The site on this Pseudomonadota sulfurtransferase posed a mixed chemical problem: a helical surface bearing leucine, methionine and several small residues lay beside acidic side chains and proline-rich loops. A binder had to cover nonpolar surface while accommodating the polar groups around it. Variants of an 89-residue minibinder were each compared with the parent, the best design up to that point. All structures and binding outcomes were computed, not measured.

Target sequence: MSIADFPDRKYLIDAPELREMLGSALLIDLRPAEDFAVGHIEGSRHLDLYGVSLFDTSDAPLHSFLGMVQALFGSRGVSLAEPVVIYDHETGERASRAVWLLSMLGHPHVRILDGGTRAWTSAGYGLARVAQAPLPVDPAKAPPTSPPFKATPDLELLATRFDVERAIDDSQSVIVDVRRESEYRGTEKRARRAGTIPGAVHVFWREHLNDDGAFRTPDEIRDLYLSKGVTPDKTIIPVCHGGYRSANTFLALKSLGYPRVRNYVGSWGEWGNRDDSRIVIPA

Starting binder: MKFKFKFTLEELFILLAKPKKSLSDYKASLKKRIKKVIKTKVSDEALKIFLEQAKNQVILFRNFIELLEDKIEEMLETGDYDSYEPDFN

Computed backbone of the complex, before any changes:
Amino acid sequence: MSIADFPDRKYLIDAPELREMLGSALLIDLRPAEDFAVGHIEGSRHLDLYGVSLFDTSDAPLHSFLGMVQALFGSRGVSLAEPVVIYDHETGERASRAVWLLSMLGHPHVRILDGGTRAWTSAGYGLARVAQAPLPVDPAKAPPTSPPFKATPDLELLATRFDVERAIDDSQSVIVDVRRESEYRGTEKRARRAGTIPGAVHVFWREHLNDDGAFRTPDEIRDLYLSKGVTPDKTIIPVCHGGYRSANTFLALKSLGYPRVRNYVGSWGEWGNRDDSRIVIPA
Amino acid sequence: MKFKFKFTLEELFILLAKPKKSLSDYKASLKKRIKKVIKTKVSDEALKIFLEQAKNQVILFRNFIELLEDKIEEMLETGDYDSYEPDFN
């Protein structure tokens, strides 16, 4: 299966192409630290963003979150001039969110390794069992004096709870709930309130992936979304619990050439914990 | 929605809450993960790498918290309670 068939490959790289780029791109491993420690792609730097989540998309918490994420990427040597490749075990939720976060912060050259380490090892390439590549600044020796790069956030890639509230009544927007069906139907409760957002279309995010953990073909993914009325003439707002799974949907749809996709970073962890949120239980 | 360019002192305390929460959650997660790593009997080299990554993560959260606290202190000292501008263009 080849990513070459996607109409927009801005966010995608496969294992053979990454193999040719070793040493010329900054590699960031988003897997848990214990998996990094056991083996990782040579030259990788590790970044643990798990639990670095935003559940209040009002202005002040959003700015604090973006600043923290900018500092975390900067600590790994991210600059706007250098290509960045981010990976997981597969085309997974952690790497997808990191690609989305860095892109939303204004980085023009960030891509996910399609199929992650599974694709890398299946292609016959090895994993290193050494310390991560040297960091540009030793965090233990000096406090930060300024961020390593200055972001220019592209807020058209992000939806706040206020954007979602407006989208409920907007015929030019489609909200896509990408959670498990049990979460969507409200039988699995992960916030104070359960259910989904009024009018949301349900597409489970793993339906983008084949059995090897890489993206399915563009035609398969396109047919999935078109069959649900999720079309490129609309603004698409994917939603999950913490903005991770929905970032995978962002990558899938942008790679299909959808021009307006806005990840709701607060997701159900914000929406389902507010008294004033509109919520339905689908039949 | 508009991206806000200036914050009041009260809003900076709200900004500070997010990274403090993130550090607390990360530390709680680490306690469980350390127990799991020890049980799996990873190599000494892998254990050292894991612990160094965890240490670096804690330091990064702490440094970001200190940056915000320094800004709050500056506002309290100058009396300019609505002058903080995020480091974005």
């Amino acid at each position: 299966m080849s990513i070459a068939d996607f109409p927009d490959r801005k966010y995608l790289i496969d294992a053979p192409e990454l193999r040719e780029m070793l040493g010329s791109a900054l590699l960031i491993d988003l897997r848990p630290a214990e998996d990094f420690a056991v083996g990782h792609i040579e030259g990788s730097r590790h970044l643990d963003l798990y639990g670095v989540s935003l559940f209040d998309t009002s202005d002040a918490p959003l700015h604090s979150f973006l600043g923290m994420v900018q500092a975390l990427f900067g600590s790994r040597g991210v600059s706007l001039a250098e290509p960045v490749v981010i990976y997981d075990h597969e085309t997974g939720e952690r790497a997808s969110r990191a690609v989305w976060l860095l892109s939303m912060l204004g980085h023009p050259h960030v891509r996910i390794l399609d199929g992650g380490t599974r694709a890398w090892t299946s292609a016959g390439y090895g994993l290193a069992r050494v310390a991560q590549a040297p960091l540009p600044v030793d965090p233990a020796k000096a406090p930060p004096t300024s961020p390593p790069f200055k972001a220019t956030p592209d807020l058209e890639l992000l939806a706040t709870r206020f954007d979602v509230e407006r989208a409920i009544d907007d015929s030019q927007s489609v909200i896509v709930d990408v959670r498990r069906e049990s979460e969507y139907r409200g039988t699995e409760k992960r916030a104070r309130r359960a259910g989904t957002i009024p009018g949301a279309v349900h597409v489970f995010w793993r339906e983008h992936l084949n059995d090897d953990g890489a993206f399915r073909t563009p035609d398969e993914i396109r047919d999935l979304y078109l069959s649900k009325g999720v079309t490129p003439d609309k603004t698409i707002i994917p939603v999950c619990h913490g903005g991770y799974r929905s970032a995978n949907t962002f990558l899938a749809l942008k790679s299909l050439g959808y021009p307006r996709v806005r990840n709701y970073v607060g997701s159900w962890g914000e929406w389902g914990n507010r008294d004033d949120s509109r919520i339905v239980i689908p039949a | 929605m508009k991206f806000k360019f200036k914050f009041t002192l009260e809003e900076l305390f709200i900004l500070l809450a997010k990274p403090k929460k993130s550090l607390s959650d990360y530390k709680a997660s680490l306690k469980k993960r350390i127990k799991k790593v020890i049980k799996t009997k990873v190599s000494d080299e892998a254990l050292k790498i894991f612990l160094e990554q965890a240490k670096n993560q804690v330091i990064l959260f702490r440094n970001f918290i200190e940056l915000l606290e320094d800004k709050i202190e500056e506002m309290l000292e100058t009396g300019d309670y609505d002058s903080y501008e995020p480091d974005f263009n």

The first trial changed binder Pro19 to Tyr, Ile59 to Val and Asn63 to Leu. Pro19, in the first helix, had grazed target Ser64 and Met68; in the second helix, Ile59 had rested on target Pro139 and Ala140, and Asn63 on target Pro144. The set was predicted to be unfavorable for binding. Tyr19 hydrogen-bonded to target Ser64, Val59 met target Val137, and Leu63 met target Pro139 and Ala142. However, binder Ile14 and Leu15 lost packing against target Ala60, which may have outweighed these gains.

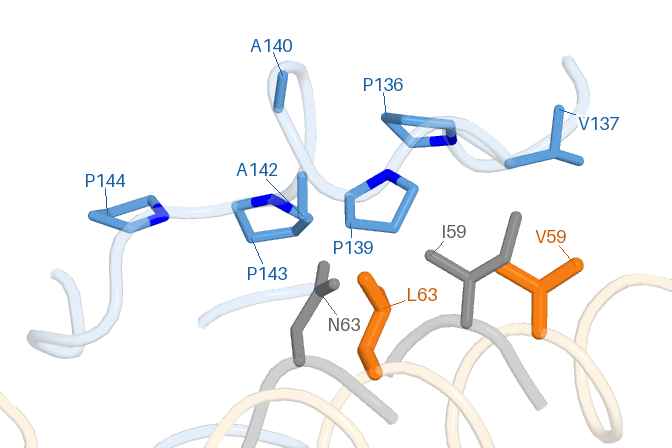
Asn63 to Leu and Ile59 to Val near target Val137, Pro139 and Pro144, with old side chains gray, new ones orange and target residues blue. Throughout, dashed lines are the polar contacts of just the one model drawn; the discussion ignores those that don't recur across predictions.

The second trial changed Phe7 to Asp, Arg33 to Leu and Val42 to Pro. Phe7 had packed against target His63, Arg33 had formed salt bridges with target Glu34 and Asp48, and Val42 had brushed target Val38. With these mutations, predicted affinity was far lower. No reliable pose emerged, so lost aromatic packing and lost charge pairing remained only possible causes.

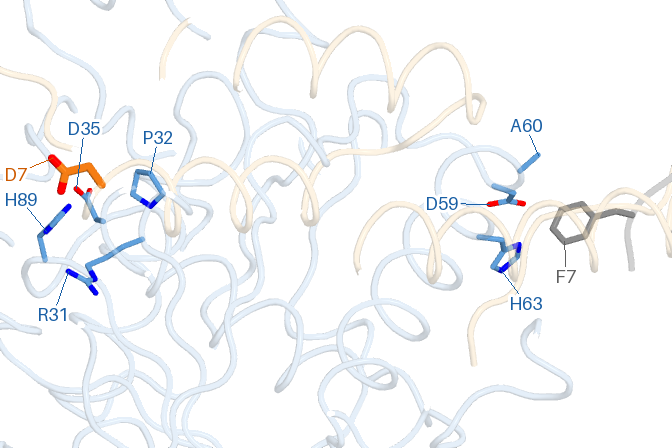
Phe7 to Asp, overlaid on the parent's pose, near target Asp59, Ala60 and His63.

The third trial changed Lys4 to Leu, Leu15 to Asn and Phe50 to Asn. Lys4 had made a backbone hydrogen bond to target His63, Leu15 had covered target Ala60, His63 and Ser64, and Phe50 had lain against target Ala33 and Glu34. The computed effect on binding was strongly unfavorable. The binder could not be placed with confidence, plausibly because two hydrophobic interface residues had become small, polar amides.

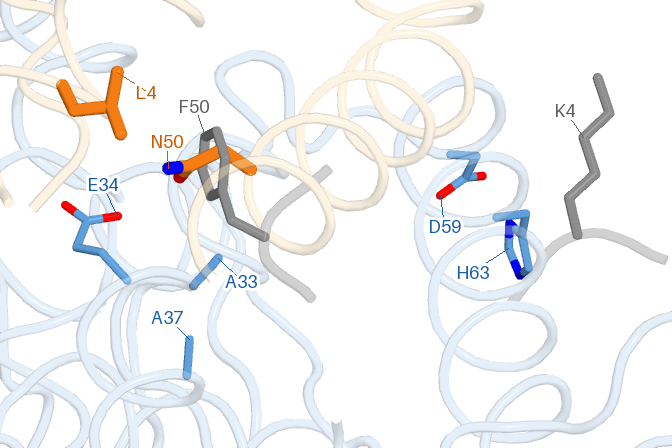
Phe50 to Asn and Lys4 to Leu, with target Ala33, Glu34 and His63.

The fourth trial changed Glu11 to Met and Tyr26 to Asn, first-helix positions in marginal contact with target Ala60 and Asp48, respectively. The pair was predicted to underperform the parent by a wide margin. There was no dependable pose, and the sparse original contacts did not explain so large a loss.

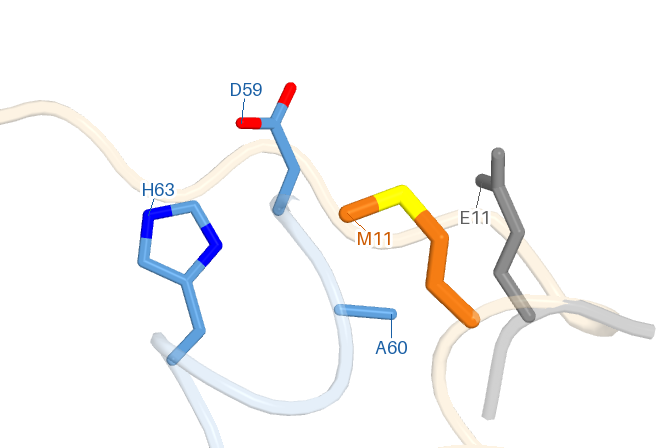
Glu11 to Met, overlaid on the parent's pose, near target Asp59, Ala60 and His63.

The fifth trial combined Tyr26 to Asn with Asn63 to Met, replacing residues that had skimmed target Asp48 and packed against target Pro144, respectively. In predicted binding, this was a large step backward. Again the pose was unresolved. The mutation shared with the fourth trial suggested that Tyr26 might support the binder's fold, although it was never changed alone.

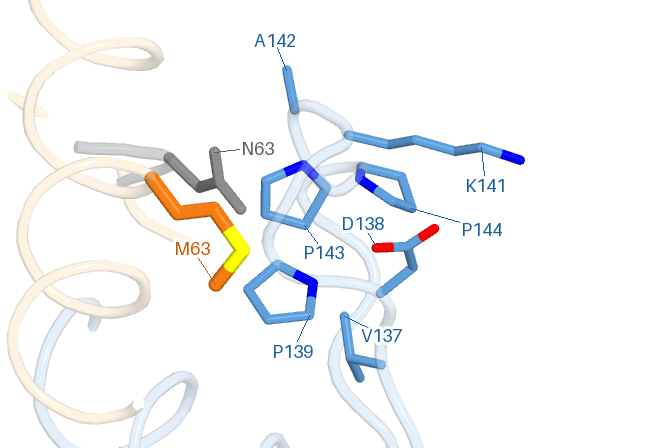
Asn63 to Met beside target Pro139, Ala142 and Pro144.

The sixth trial changed Glu77 to Lys and Asp87 to Ser. Glu77, in the second helix, had no persistent partner on the target, while Asp87, in the C-terminal tail, had grazed target Gln70 and Pro147. The pair was modelled as unfavorable for binding. Neither new residue gained a contact, and binder Leu15 and Ala46 lost packing against target His63 and Ala37, respectively, suggesting an indirect effect.

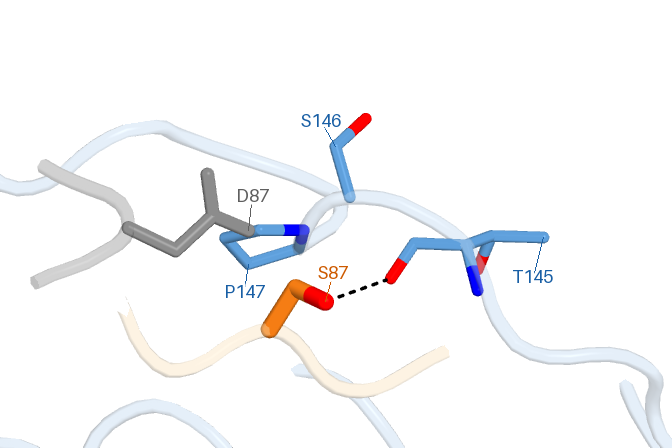
Asp87 to Ser near target Thr145, Ser146 and Pro147, with the parent overlaid on the new pose.

The seventh trial changed Pro19 to Gln and Asp87 to Glu. The proline had lightly touched target Ser64 and Met68, and the aspartate target Gln70 and Pro147. Once both mutations were present, expected affinity was lower. Glu87 made a backbone hydrogen bond to target Gln70, but binder Ile14 and Leu15 lost the same packing as in the first trial, a possible common cause.

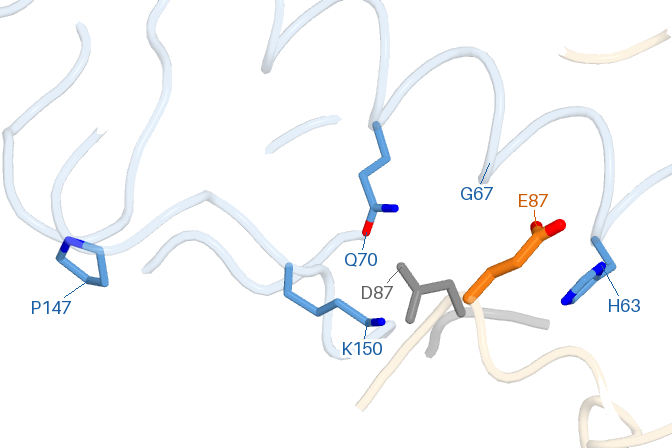
Asp87 to Glu near target Gly67, Gln70 and Pro147.

The eighth trial changed Phe3 to Leu, Lys18 to Leu and Asp87 to Val. Phe3 had packed against target His63, Leu66 and Leu155, Lys18 had hydrogen-bonded to the backbone of target Ser53, and Asp87 had made only glancing contacts. The computed verdict on binding was favorable, and this variant became the parent. Leu3 kept the same partners, Leu18 settled against target Ser64, Phe65 and Met68, and Val87 covered target Gly67. Trading two charges for nonpolar packing on this helix probably outweighed the loss of the salt bridge between binder Arg33 and target Glu34.

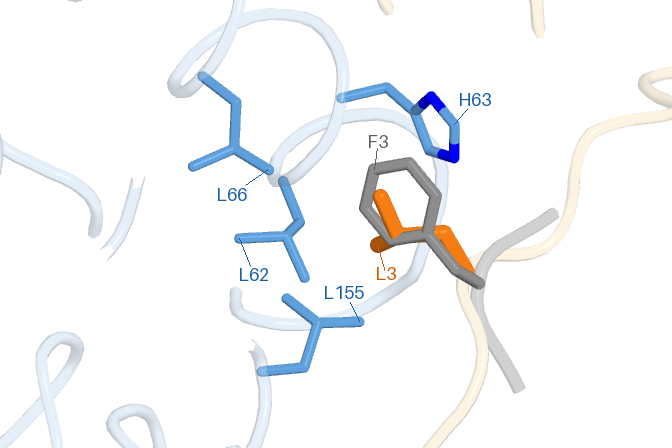
Phe3 to Leu among target His63, Leu66 and Leu155.

The ninth trial changed Phe5 to Met and Pro19 to Thr. Phe5, in the N-terminal loop, had leaned on target His63, while Pro19 had skirted target Ser64 and Met68. The pair was predicted to outperform the parent substantially and was carried forward. Met5 reached target Leu66, Ala151 and Pro153, whereas Thr19 only brushed target Met68. The pose shifted, bringing binder Phe7 onto target Gly67 and binder Glu11 into a hydrogen bond with target His63, at the cost of some contacts from binder Leu15 and Ser22. Flexible methionine may have suited the nonpolar patch. Removing a helical proline might also have helped, but it had not been sufficient in the variants carrying Tyr19 or Gln19.

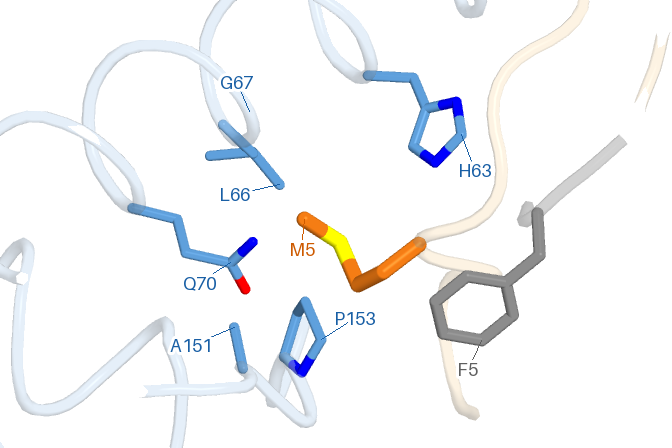
Phe5 to Met near target His63, Leu66, Ala151 and Pro153, with the earlier binder overlaid on the new pose.

The tenth trial changed Leu3 to Phe, Gln53 to Ile and Val87 to Ser. Leu3 had contacted target His63, Leu66, Pro153 and Leu155, Gln53 had met target Phe36 and Gln132, and Val87 by then only grazed target Pro139. For predicted binding, this was neither a clear gain nor a clear loss, and the parent was retained. Phe3 kept the same partners, Ile53 packed against target Ala33, Phe36 and His46, and Ser87 had no lasting contact. Position 3 appeared to accept either hydrophobic residue.

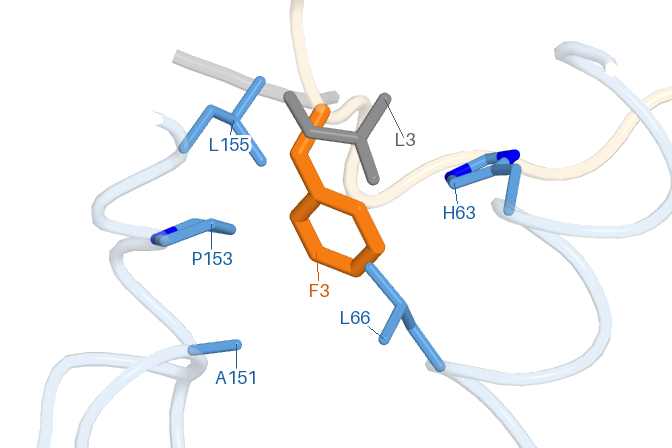
Leu3 to Phe among target His63, Leu66, Pro153 and Leu155.

The eleventh trial changed Lys4 to Ile and Pro86 to Leu. Lys4 had formed a backbone hydrogen bond to target His63, and Pro86 had brushed target Gln70. The pair was predicted to be roughly neutral for binding and was not kept. Ile4 packed against target Pro148, binder Leu3 gained target Gln70 and Phe149, and Leu86 found no stable partner. The added packing may have balanced the lost hydrogen bond.

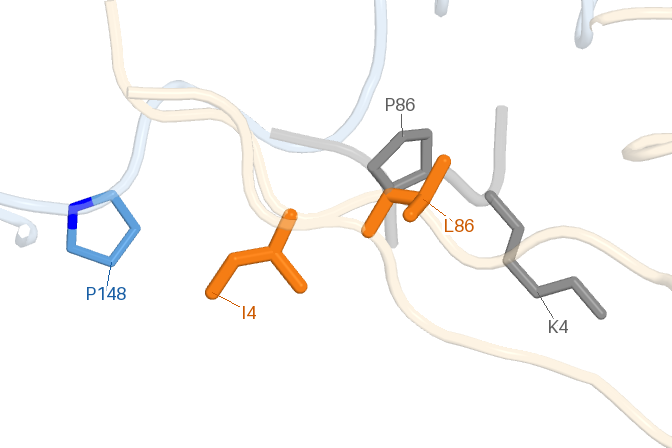
Lys4 to Ile and Pro86 to Leu, shown with target Pro148 and the parent overlaid on the new pose.

The twelfth trial changed Leu15 to Met, Ala46 to Tyr and Glu85 to Ala. Leu15 had rested on target Ser64 and Met68, Ala46 had scarcely reached target Ala37 and Val38, and Glu85 had grazed target Lys150. With these mutations, predicted affinity was higher, and the variant became the parent. Met15 added target Gly67 to its partners, while Tyr46 covered target Glu34, Ala37 and Val38 and hydrogen-bonded to the Glu34 backbone. Ala85 made no persistent contact. Fuller coverage by both helices probably compensated for several losses, including the salt bridge from binder Arg33 to target Asp48, although no single mutation could be credited.

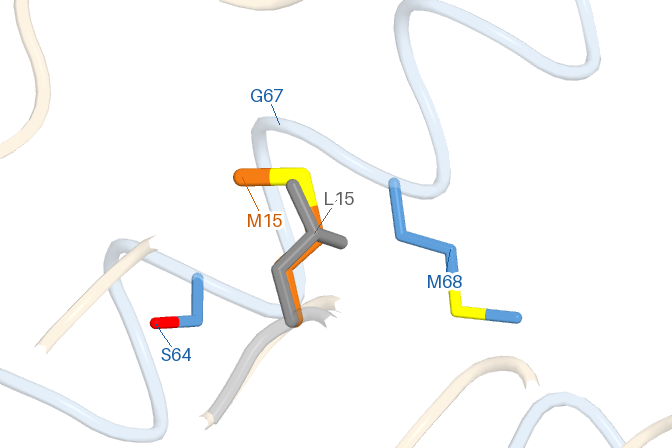
Leu15 to Met against target Ser64, Gly67 and Met68.

The thirteenth trial changed Met1 to Glu, Asp25 to Asn and Pro86 to Leu. Of the three old residues, only Pro86 had touched the target, lightly, at Ala71. The computed effect on binding was about neutral, and the parent stood. Asn25 brushed target Gly51 and binder Phe88 gained target Gln70, but Glu1 and Leu86 had no lasting contacts, consistent with peripheral roles.

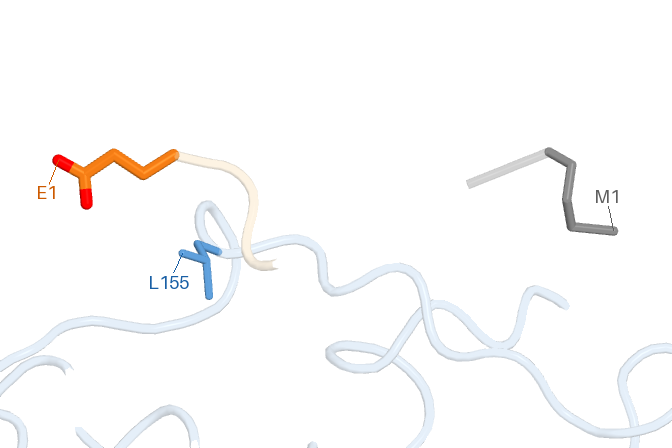
Met1 to Glu, shown with target Leu155 and the parent overlaid on the new pose.

The fourteenth trial changed Lys2 to Ser, Ile59 to Asp and Ala85 to Tyr, at positions with no stable target contact in the parent. The set was predicted to roughly match the parent and was not adopted. Only Tyr85 reached the target, grazing Gln70, so the interface probably changed little.

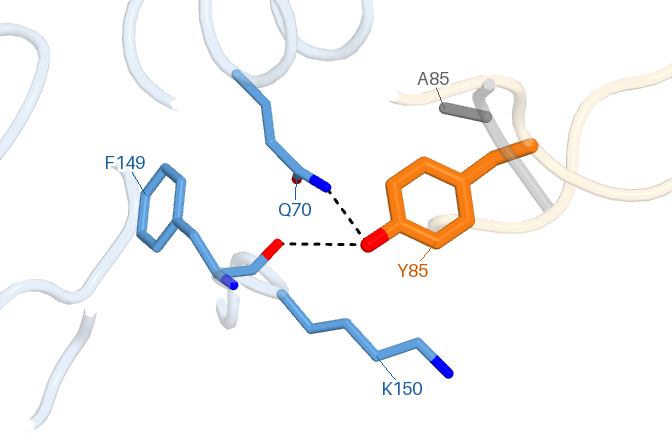
Ala85 to Tyr near target Gln70, Phe149 and Lys150.

The best design came from the twelfth trial and was predicted to bind far better than the start, with a confidently modelled interface. It carried Phe3 to Leu, Phe5 to Met, Leu15 to Met, Lys18 to Leu, Pro19 to Thr, Ala46 to Tyr, Glu85 to Ala and Asp87 to Val.

Final binder: MKLKMKFTLEELFIMLALTKKSLSDYKASLKKRIKKVIKTKVSDEYLKIFLEQAKNQVILFRNFIELLEDKIEEMLETGDYDSYAPVFN

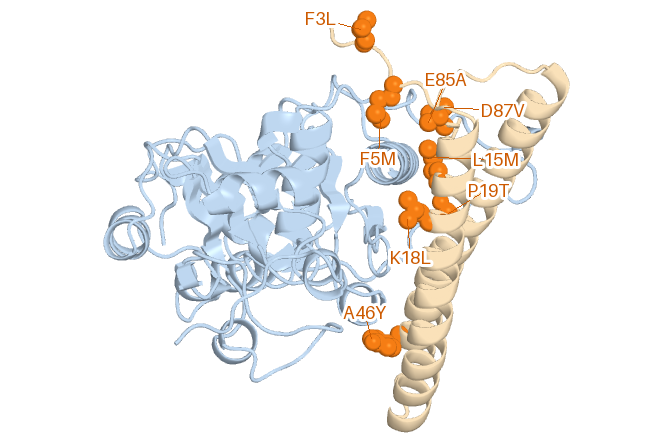
The final complex, with the target pale blue, the binder pale orange and side chains that differ from the start as orange spheres.

Overall, the predictions favored nonpolar coverage of the target's helical surface from Ala60 to Ser75. Binder Met5, Ile14, Met15, Leu18 and Leu60 supplied flexible or branched side chains, Phe7, Phe61, Phe64 and Phe88 supplied rings, and Glu11 added a hydrogen bond to target His63. Around target Ala33 to Val38, they favored bulky residues at binder positions 46, 49 and 50, with binder Arg33 pairing with target Glu34, while binder amides at 53, 56 and 57 bonded to nearby target backbone. Because mutations always came in groups, the cautions were tentative: the predictions argued against small polar residues at binder positions 7, 15, 26 and 50, and against nonpolar replacements for binder Glu11 or Arg33.